Researcher: Let's start with the two chains. The target is an anti-sigma factor antagonist from Verrucomicrobiota, possibly one domain of a longer protein. The binder is a nanobody, and both are numbered sequentially along the chains shown.
Target sequence: MKIEHDGTNLRVSEIGELNAVNASQFRDEVRAAMPRTPTSIEIDLTDTKFVDSSGLGALFALYKAANHSRDGVTLRLLNPRPPIQQLFELTQLHQLYEIARR
Starting design: QVQLQESGGGLVQAGGSLRLSCAASGIAFNKTPMAWYRQTPGKQRERIAIIISPEFTLYVDSVKGRFTISRDDAKNTMYLQMNSLIPEDTAVYYCNLIKNTRRQPEEFWGRGTQVTVSS

Modelled complex:
Amino acid sequence: MKIEHDGTNLRVSEIGELNAVNASQFRDEVRAAMPRTPTSIEIDLTDTKFVDSSGLGALFALYKAANHSRDGVTLRLLNPRPPIQQLFELTQLHQLYEIARR
Amino acid sequence: QVQLQESGGGLVQAGGSLRLSCAASGIAFNKTPMAWYRQTPGKQRERIAIIISPEFTLYVDSVKGRFTISRDDAKNTMYLQMNSLIPEDTAVYYCNLIKNTRRQPEEFWGRGTQVTVSS
């Protein structure tokens, strides 16, 4: 997992799977890396082969943490594979995060 | 194969409480996202609560603080405790389960249970 800053924009990439083994570490590391006033948080799922319910929980928890400030942080999920995008749509995570291709 | 059966609906006066249950069969229960939806005639189904893991639940604002989603994995049963009911809560309530697999997630629905809140 790689975390990069561009000013107040945070990008997380190189996520192979998001599952029970790493979901808490993912959540805690992204929260710790979050700027005080983030503009965007982008989770790049290009390399991601699977997301389980713990991974979903981490994404929902990150949404709650980002919205704690009440101001519009842009939250994006980049390049999910079709089964993972369907999982996001069925759980309506796509209403909390913008799903994008880049 | 996977079947969901809701129960606990009925008629209740405003201010009252109900507890809905959703029994699941045909699946090894745990680690699956589950949700409660409701639908009034002429409107789309609305997800009102979701439980993704033991530590994570989410509610729509209209039910937050009044409704509590929970589950008992040993009994393969999800619950919705509904308190301080108002007539606007009148709807058919549906249980939803998402079976997550590495190939493609599958969605399952119960038949629904009617909740009617009288003024």
How does the starting design sit?

Modeller: Everything here, contacts and outcomes alike, comes from computed structures, not from measurements at the bench. In the model, all three CDR loops lie across two target helices and nearby loops. From CDR2, I52, F56 and L58 cover the target's F60, with I50 on T91. From CDR3, I98, P105 and E107 pack on L90, while N100 reaches F50, L87 and the backbone of V51. R102 forms a salt bridge with the target's E17. At the edges, the backbones of K31 and T57 hydrogen-bond to S53 and K64, and the framework residues Y37 and R47 hold Q92 and the backbone of T91. This is the first working design.

Researcher: Take L58V+I98F. One edit trims a CDR2 side chain over F60; the other puts an aromatic ring in CDR3 where isoleucine meets L90 and T91. What happens?

Modeller: The pair is predicted to be strongly damaging, so the working design stays as it is. V58 still packs on F60, but F98 keeps only L90 and loses T91, and E107 loses its packing on L90. Perhaps the larger ring fits less well among these side chains, though the pair alone can't say which edit is responsible.

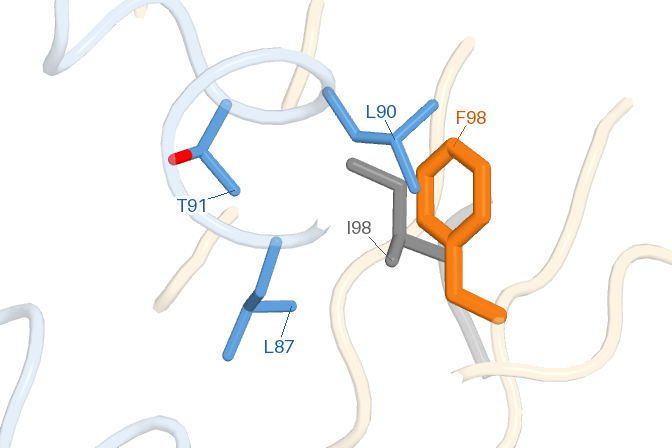
I98F in close-up, with the old side chain gray, the new one orange and the target's L87, L90 and T91 blue. In every panel, a dashed line is a polar contact in that particular model; the description keeps to bonds found in a majority of the models.

Researcher: Next, I50S+E107Y. I50 is the CDR2 residue on T91, and E107 sits late in CDR3 against L90. Does the mutant hold up?

Modeller: No, this mutant is predicted to be damaging, and it isn't carried forward. S50 loses the packing on T91 and only brushes Q92. Y107 makes just slight contact with L90, and F56 no longer packs on G57. Serine is small and polar, so it probably can't replace isoleucine's greasy surface; how much Y107 adds to the harm is unresolved.

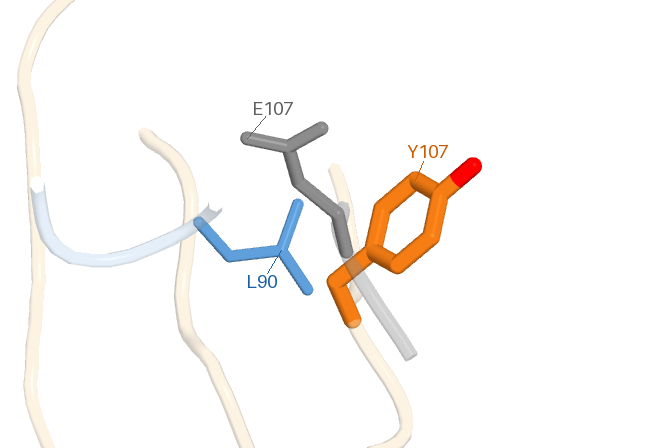
E107Y in close-up, beside the target's L90.

Researcher: What about L58V by itself? It shortens the CDR2 side chain that lies on F60.

Modeller: It is predicted to be tolerated, with no real change, and the working design keeps L58. Valine has less surface to offer, and its contact with F60 becomes marginal. The prediction hardly responds, so this contact seems to carry little weight. It also shifts suspicion for the L58V+I98F result toward I98F.

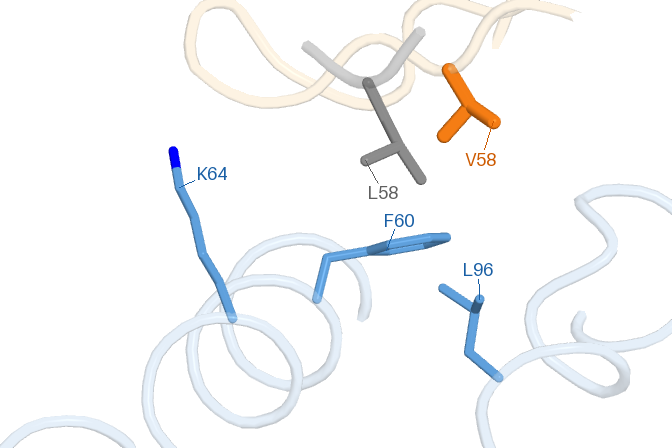
L58V in close-up, near the target's F60, K64 and L96.

Researcher: Now L58R+P105F. The first puts a long, charged side chain over F60. The second replaces a CDR3 proline that touches P83, Q86, L87 and L90 with a large aromatic one.

Modeller: Strongly damaging, according to the prediction, and the working design is unchanged. Yet R58 gains contacts: it packs on F60 and L96 and hydrogen-bonds to the backbone of Q92. The losses are in CDR3, where F105 keeps only Q86 and N100 no longer packs on L87. Phenylalanine's bulk may suit this spot poorly, but the edits come together and the blame can't be divided.

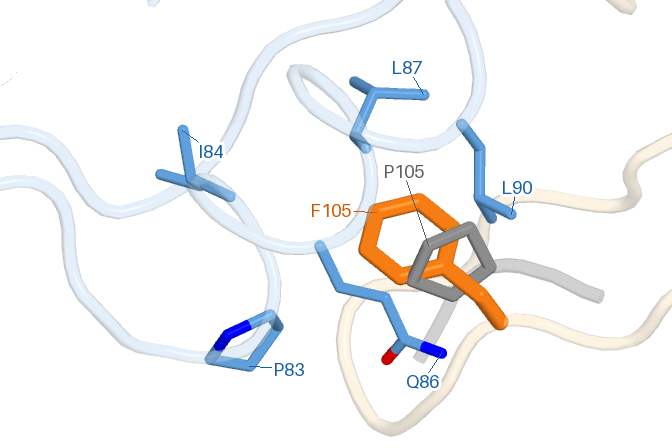
P105F in close-up, with the target's P83, I84, Q86, L87 and L90.

Researcher: Back to position 58 alone, with L58W. Does a large aromatic side chain cover F60 better than leucine?

Modeller: The edit is predicted to be tolerated, neither helping nor hurting noticeably, so L58 stays. It doesn't cover F60 better: W58 has no lasting contact with the target. Size alone evidently doesn't secure packing here, and losing the contact costs little in the prediction.

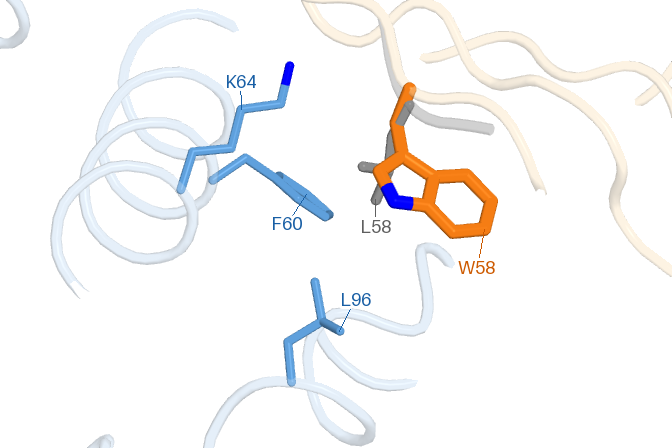
L58W in close-up, near the target's F60, K64 and L96.

Researcher: And L58I, which keeps the size and greasiness of leucine but changes its branching?

Modeller: Again about even: the edit is predicted to be tolerated, and the working design stays put. I58 packs on F60 just as L58 does. The two side chains are so alike in size and polarity that a similar result is unsurprising.

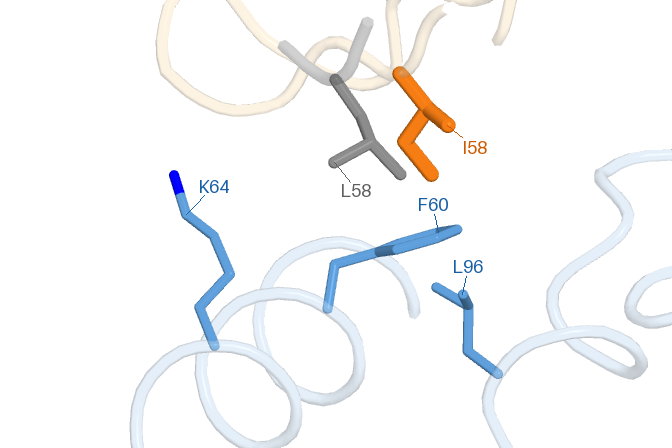
L58I in close-up, near the target's F60, K64 and L96.

Researcher: Let's move to CDR3 with R103H, right beside the R102 that pairs with E17. Does R103 have a job of its own?

Modeller: Not an obvious one. The edit is predicted to be tolerated, and R103 is retained. Arginine touches P83 only lightly, and histidine does the same. With so little contact on either side of the change, there is little to gain or lose.

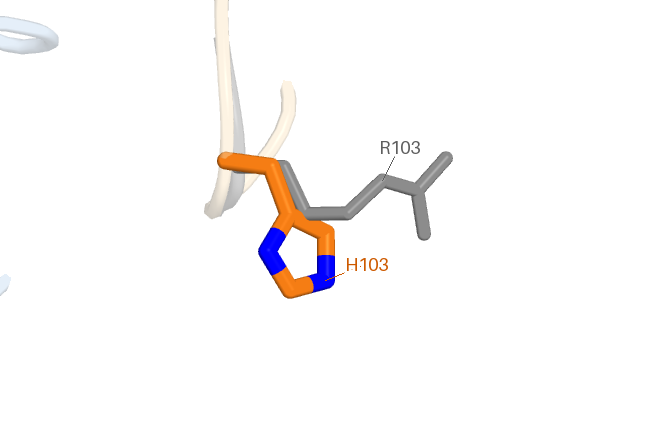
R103H in close-up, where no target residue is close enough to be drawn.

Researcher: Then L58N+I98K. This puts a polar side chain over F60 and a positive charge where isoleucine packs on L90 and T91.

Modeller: It is predicted to be strongly damaging, and both edits are dropped. Neither N58 nor K98 settles into a position the model can place with confidence, so the contacts of L58 and I98 have no reliable replacement. Lysine's charge is likely a poor match for the greasy L90, though the partner edit keeps that from being a clean test.

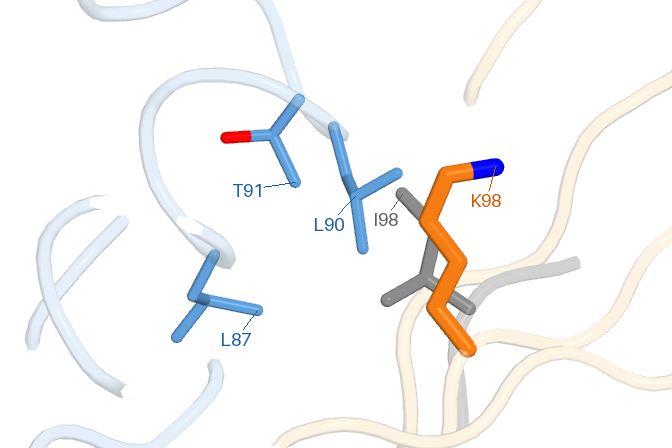
I98K in close-up, with the target's L87, L90 and T91.

Researcher: Consider P54E+P105A. P54 is in CDR2 and has no lasting contact with the target; P105 is the CDR3 proline on P83, Q86, L87 and L90.

Modeller: This mutant is predicted to be advantageous, and it becomes the working design, with E54 and A105. A105 gives up P83 and L90 but still packs on Q86 and L87, and its backbone now hydrogen-bonds to Q86. N100 loses its packing on F50. Replacing proline, whose ring restricts backbone hydrogen bonding, may help explain the new bond. E54 still makes no lasting contact, but the edits aren't separated, so its share of the gain is unknown.

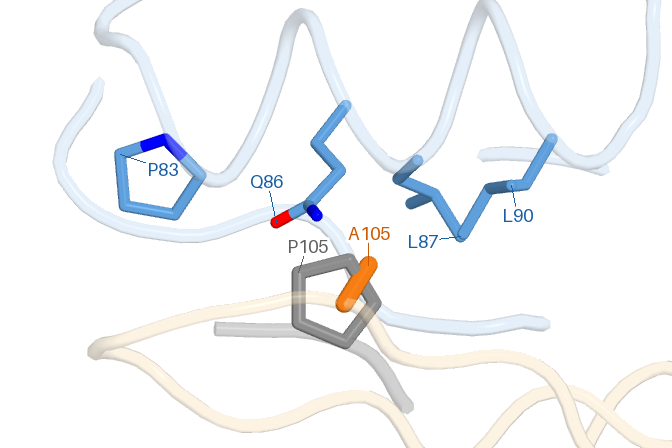
P105A in close-up, with the target's P83, Q86, L87 and L90.

Researcher: On that new working design, try F56V. F56 is a CDR2 aromatic that now packs on F60, A61 and K64. Is the smaller valine enough?

Modeller: It is: the edit is predicted to be advantageous, and V56 joins the working design. Valine lets go of A61 and K64, keeps F60 and packs on G57. Around it, P33 gains L56 and I52 gains G57. The smaller side chain may leave room for its neighbours to come closer. As a single edit, this gain belongs to F56V alone.

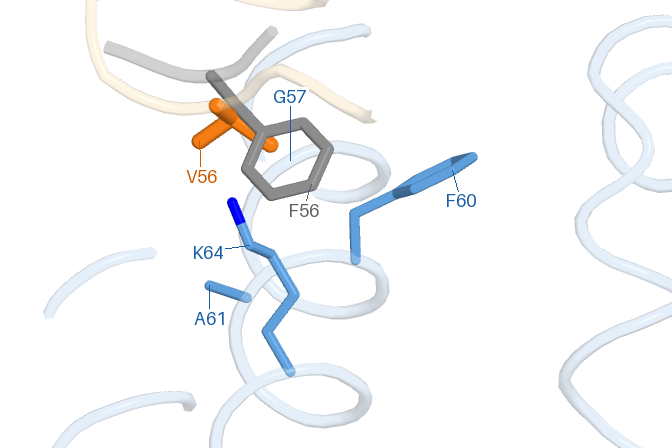
F56V in close-up, with the target's G57, F60, A61 and K64.

Researcher: Now N100S+R102P, both in CDR3. N100 hydrogen-bonds to the backbone of V51 and packs on L87; R102 pairs with E17 and packs on F50.

Modeller: The prediction calls this mutant damaging, and the working design keeps N100 and R102. S100 still packs on L87 but loses the hydrogen bond to V51. P102 still packs on F50 but has no charge to pair with E17. P33 gains packing on S53, which evidently doesn't make up for it. Losing the salt bridge is a plausible cause, but the lost hydrogen bond could matter too.

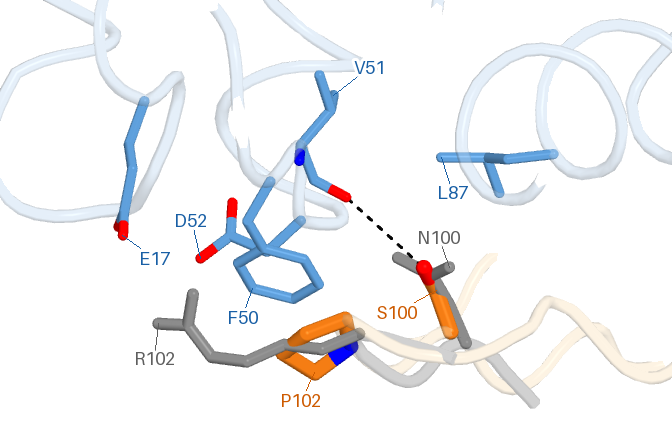
N100S and R102P in close-up, with the target's E17, F50, V51, D52 and L87.

Researcher: What of F29I in CDR1, a swap of an aromatic side chain for an aliphatic one?

Modeller: No appreciable effect: the edit is predicted to be tolerated, and F29 stays. Neither side chain makes lasting contact with the target, so the interface gives no reason to prefer one over the other.

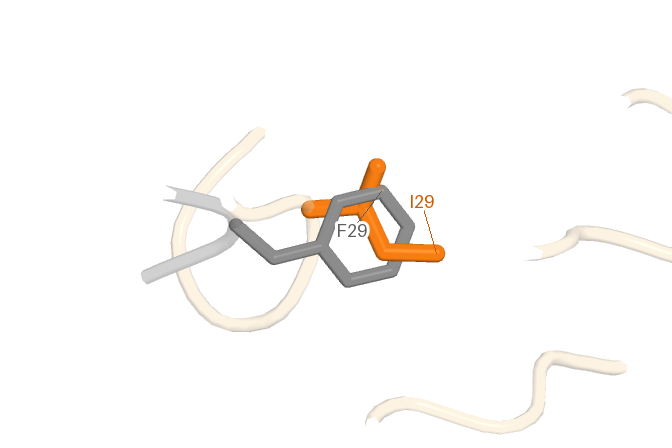
F29I in close-up, where no target residue is close enough to be drawn.

Researcher: Then R102Q+Q104H. Glutamine is polar but uncharged, and Q104 lies near P83 and Q86. Can Q102 stand in for the arginine?

Modeller: Apparently not, as the mutant is predicted to be damaging and is set aside. Q102 still packs on F50, but the salt bridge with E17 is gone. H104 touches P83 and Q86 as lightly as Q104 does. The lost charge pairing is the likelier reason, though Q104H isn't tested separately here.

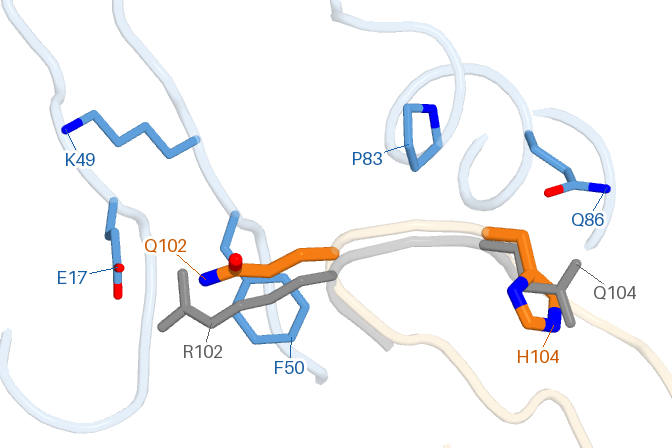
R102Q and Q104H in close-up, with the target's E17, K49, F50, P83 and Q86.

Researcher: How about T101S, a slight trim between N100 and R102?

Modeller: The edit is predicted to be tolerated, with the outcome essentially level, and T101 remains. Both side chains only graze F50. They are also both small and polar, so the change is a mild one.

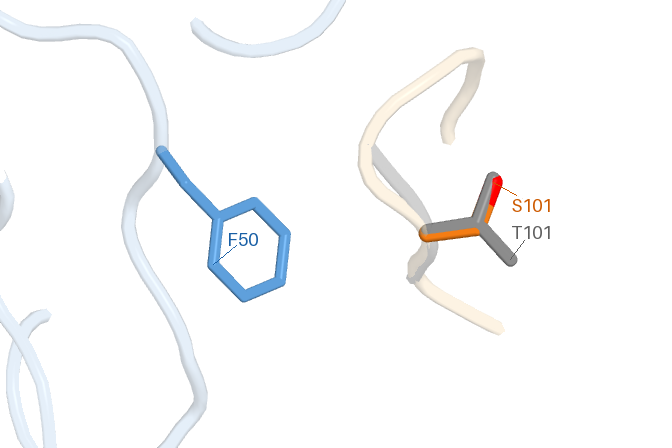
T101S in close-up, beside the target's F50.

Researcher: E106F is a bigger change, from a negative charge to a greasy ring close to L90. Does the ring find a partner there?

Modeller: Not a firm one. The edit is predicted to be tolerated, and E106 is kept. F106 makes only slight contact with L90, as E106 does, so the added greasy surface seems to go largely unused.

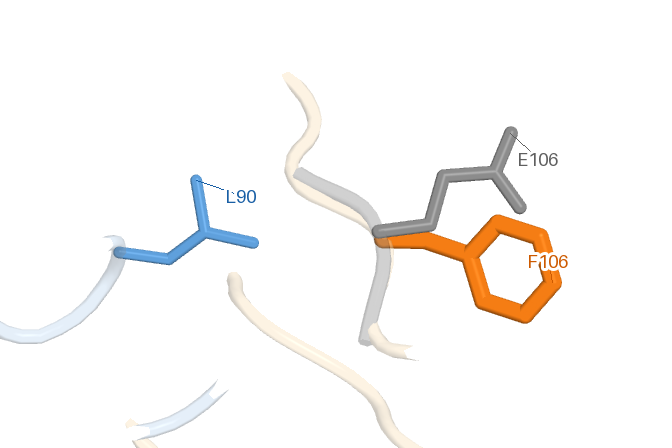
E106F in close-up, beside the target's L90.

Researcher: And Q104Y, an aromatic side chain near P83 and Q86?

Modeller: Predicted to be tolerated, with no clear shift either way, so Q104 stays. Y104 touches P83 and Q86 only in passing, much like glutamine. That makes Q104 a less likely source of the harm in R102Q+Q104H, though histidine itself remains untested alone.

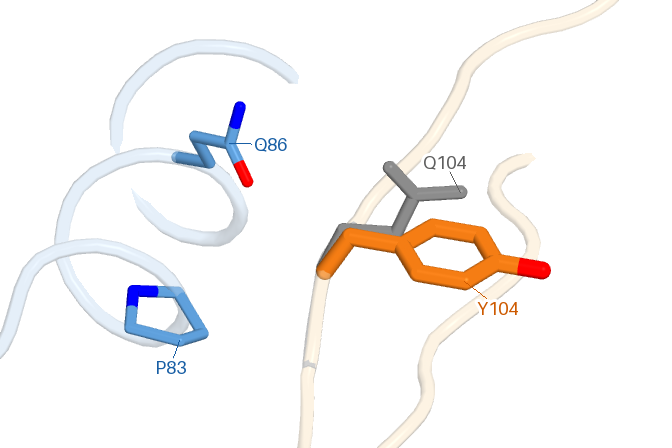
Q104Y in close-up, with the target's P83 and Q86.

Researcher: Where does that leave the working design?

Modeller: The best design overall is the start plus P54E, P105A and F56V. It is predicted to be far better than the starting design, with a confidently modelled interface, though whether it really binds is unknown.
Final design: QVQLQESGGGLVQAGGSLRLSCAASGIAFNKTPMAWYRQTPGKQRERIAIIISEEVTLYVDSVKGRFTISRDDAKNTMYLQMNSLIPEDTAVYYCNLIKNTRRQAEEFWGRGTQVTVSS

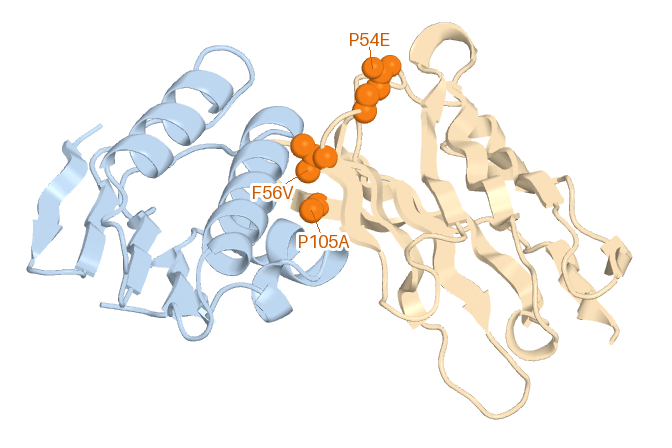
The whole final complex, with the target pale blue, the binder pale orange and the side chains that differ from the start shown as orange spheres.

Researcher: So what does this target want from a binder?

Modeller: The predictions favor greasy side chains of modest size over the target's L56, F60, L87 and L90. At 98, they favor keeping isoleucine: phenylalanine and lysine both appear in strongly damaging pairs, and the phenylalanine evidence is the clearer, since its partner L58V is tolerated alone. At 56, valine beats phenylalanine outright. At 105, alanine looks promising and phenylalanine risky, but each is seen only alongside another edit.

Keep arginine at 102, facing E17. Both mutants that lose this salt bridge are damaging, although each carries a second edit. I50 and E107 are also best left alone, since changing them together does harm. N100 is worth keeping for its hydrogen bond to V51, with the same doubt about its partner edit.

Position 58 is forgiving: valine, isoleucine and tryptophan are all tolerated there alone. So are the single edits tried at 29, 101, 103, 104 and 106, where contact is slight or absent. K31, Y37, R47 and T57 keep their hydrogen bonds throughout the design's progress, but no edit tests them. Above all, avoid giving up the charge facing E17, or putting bulk or charge at 98 against L90.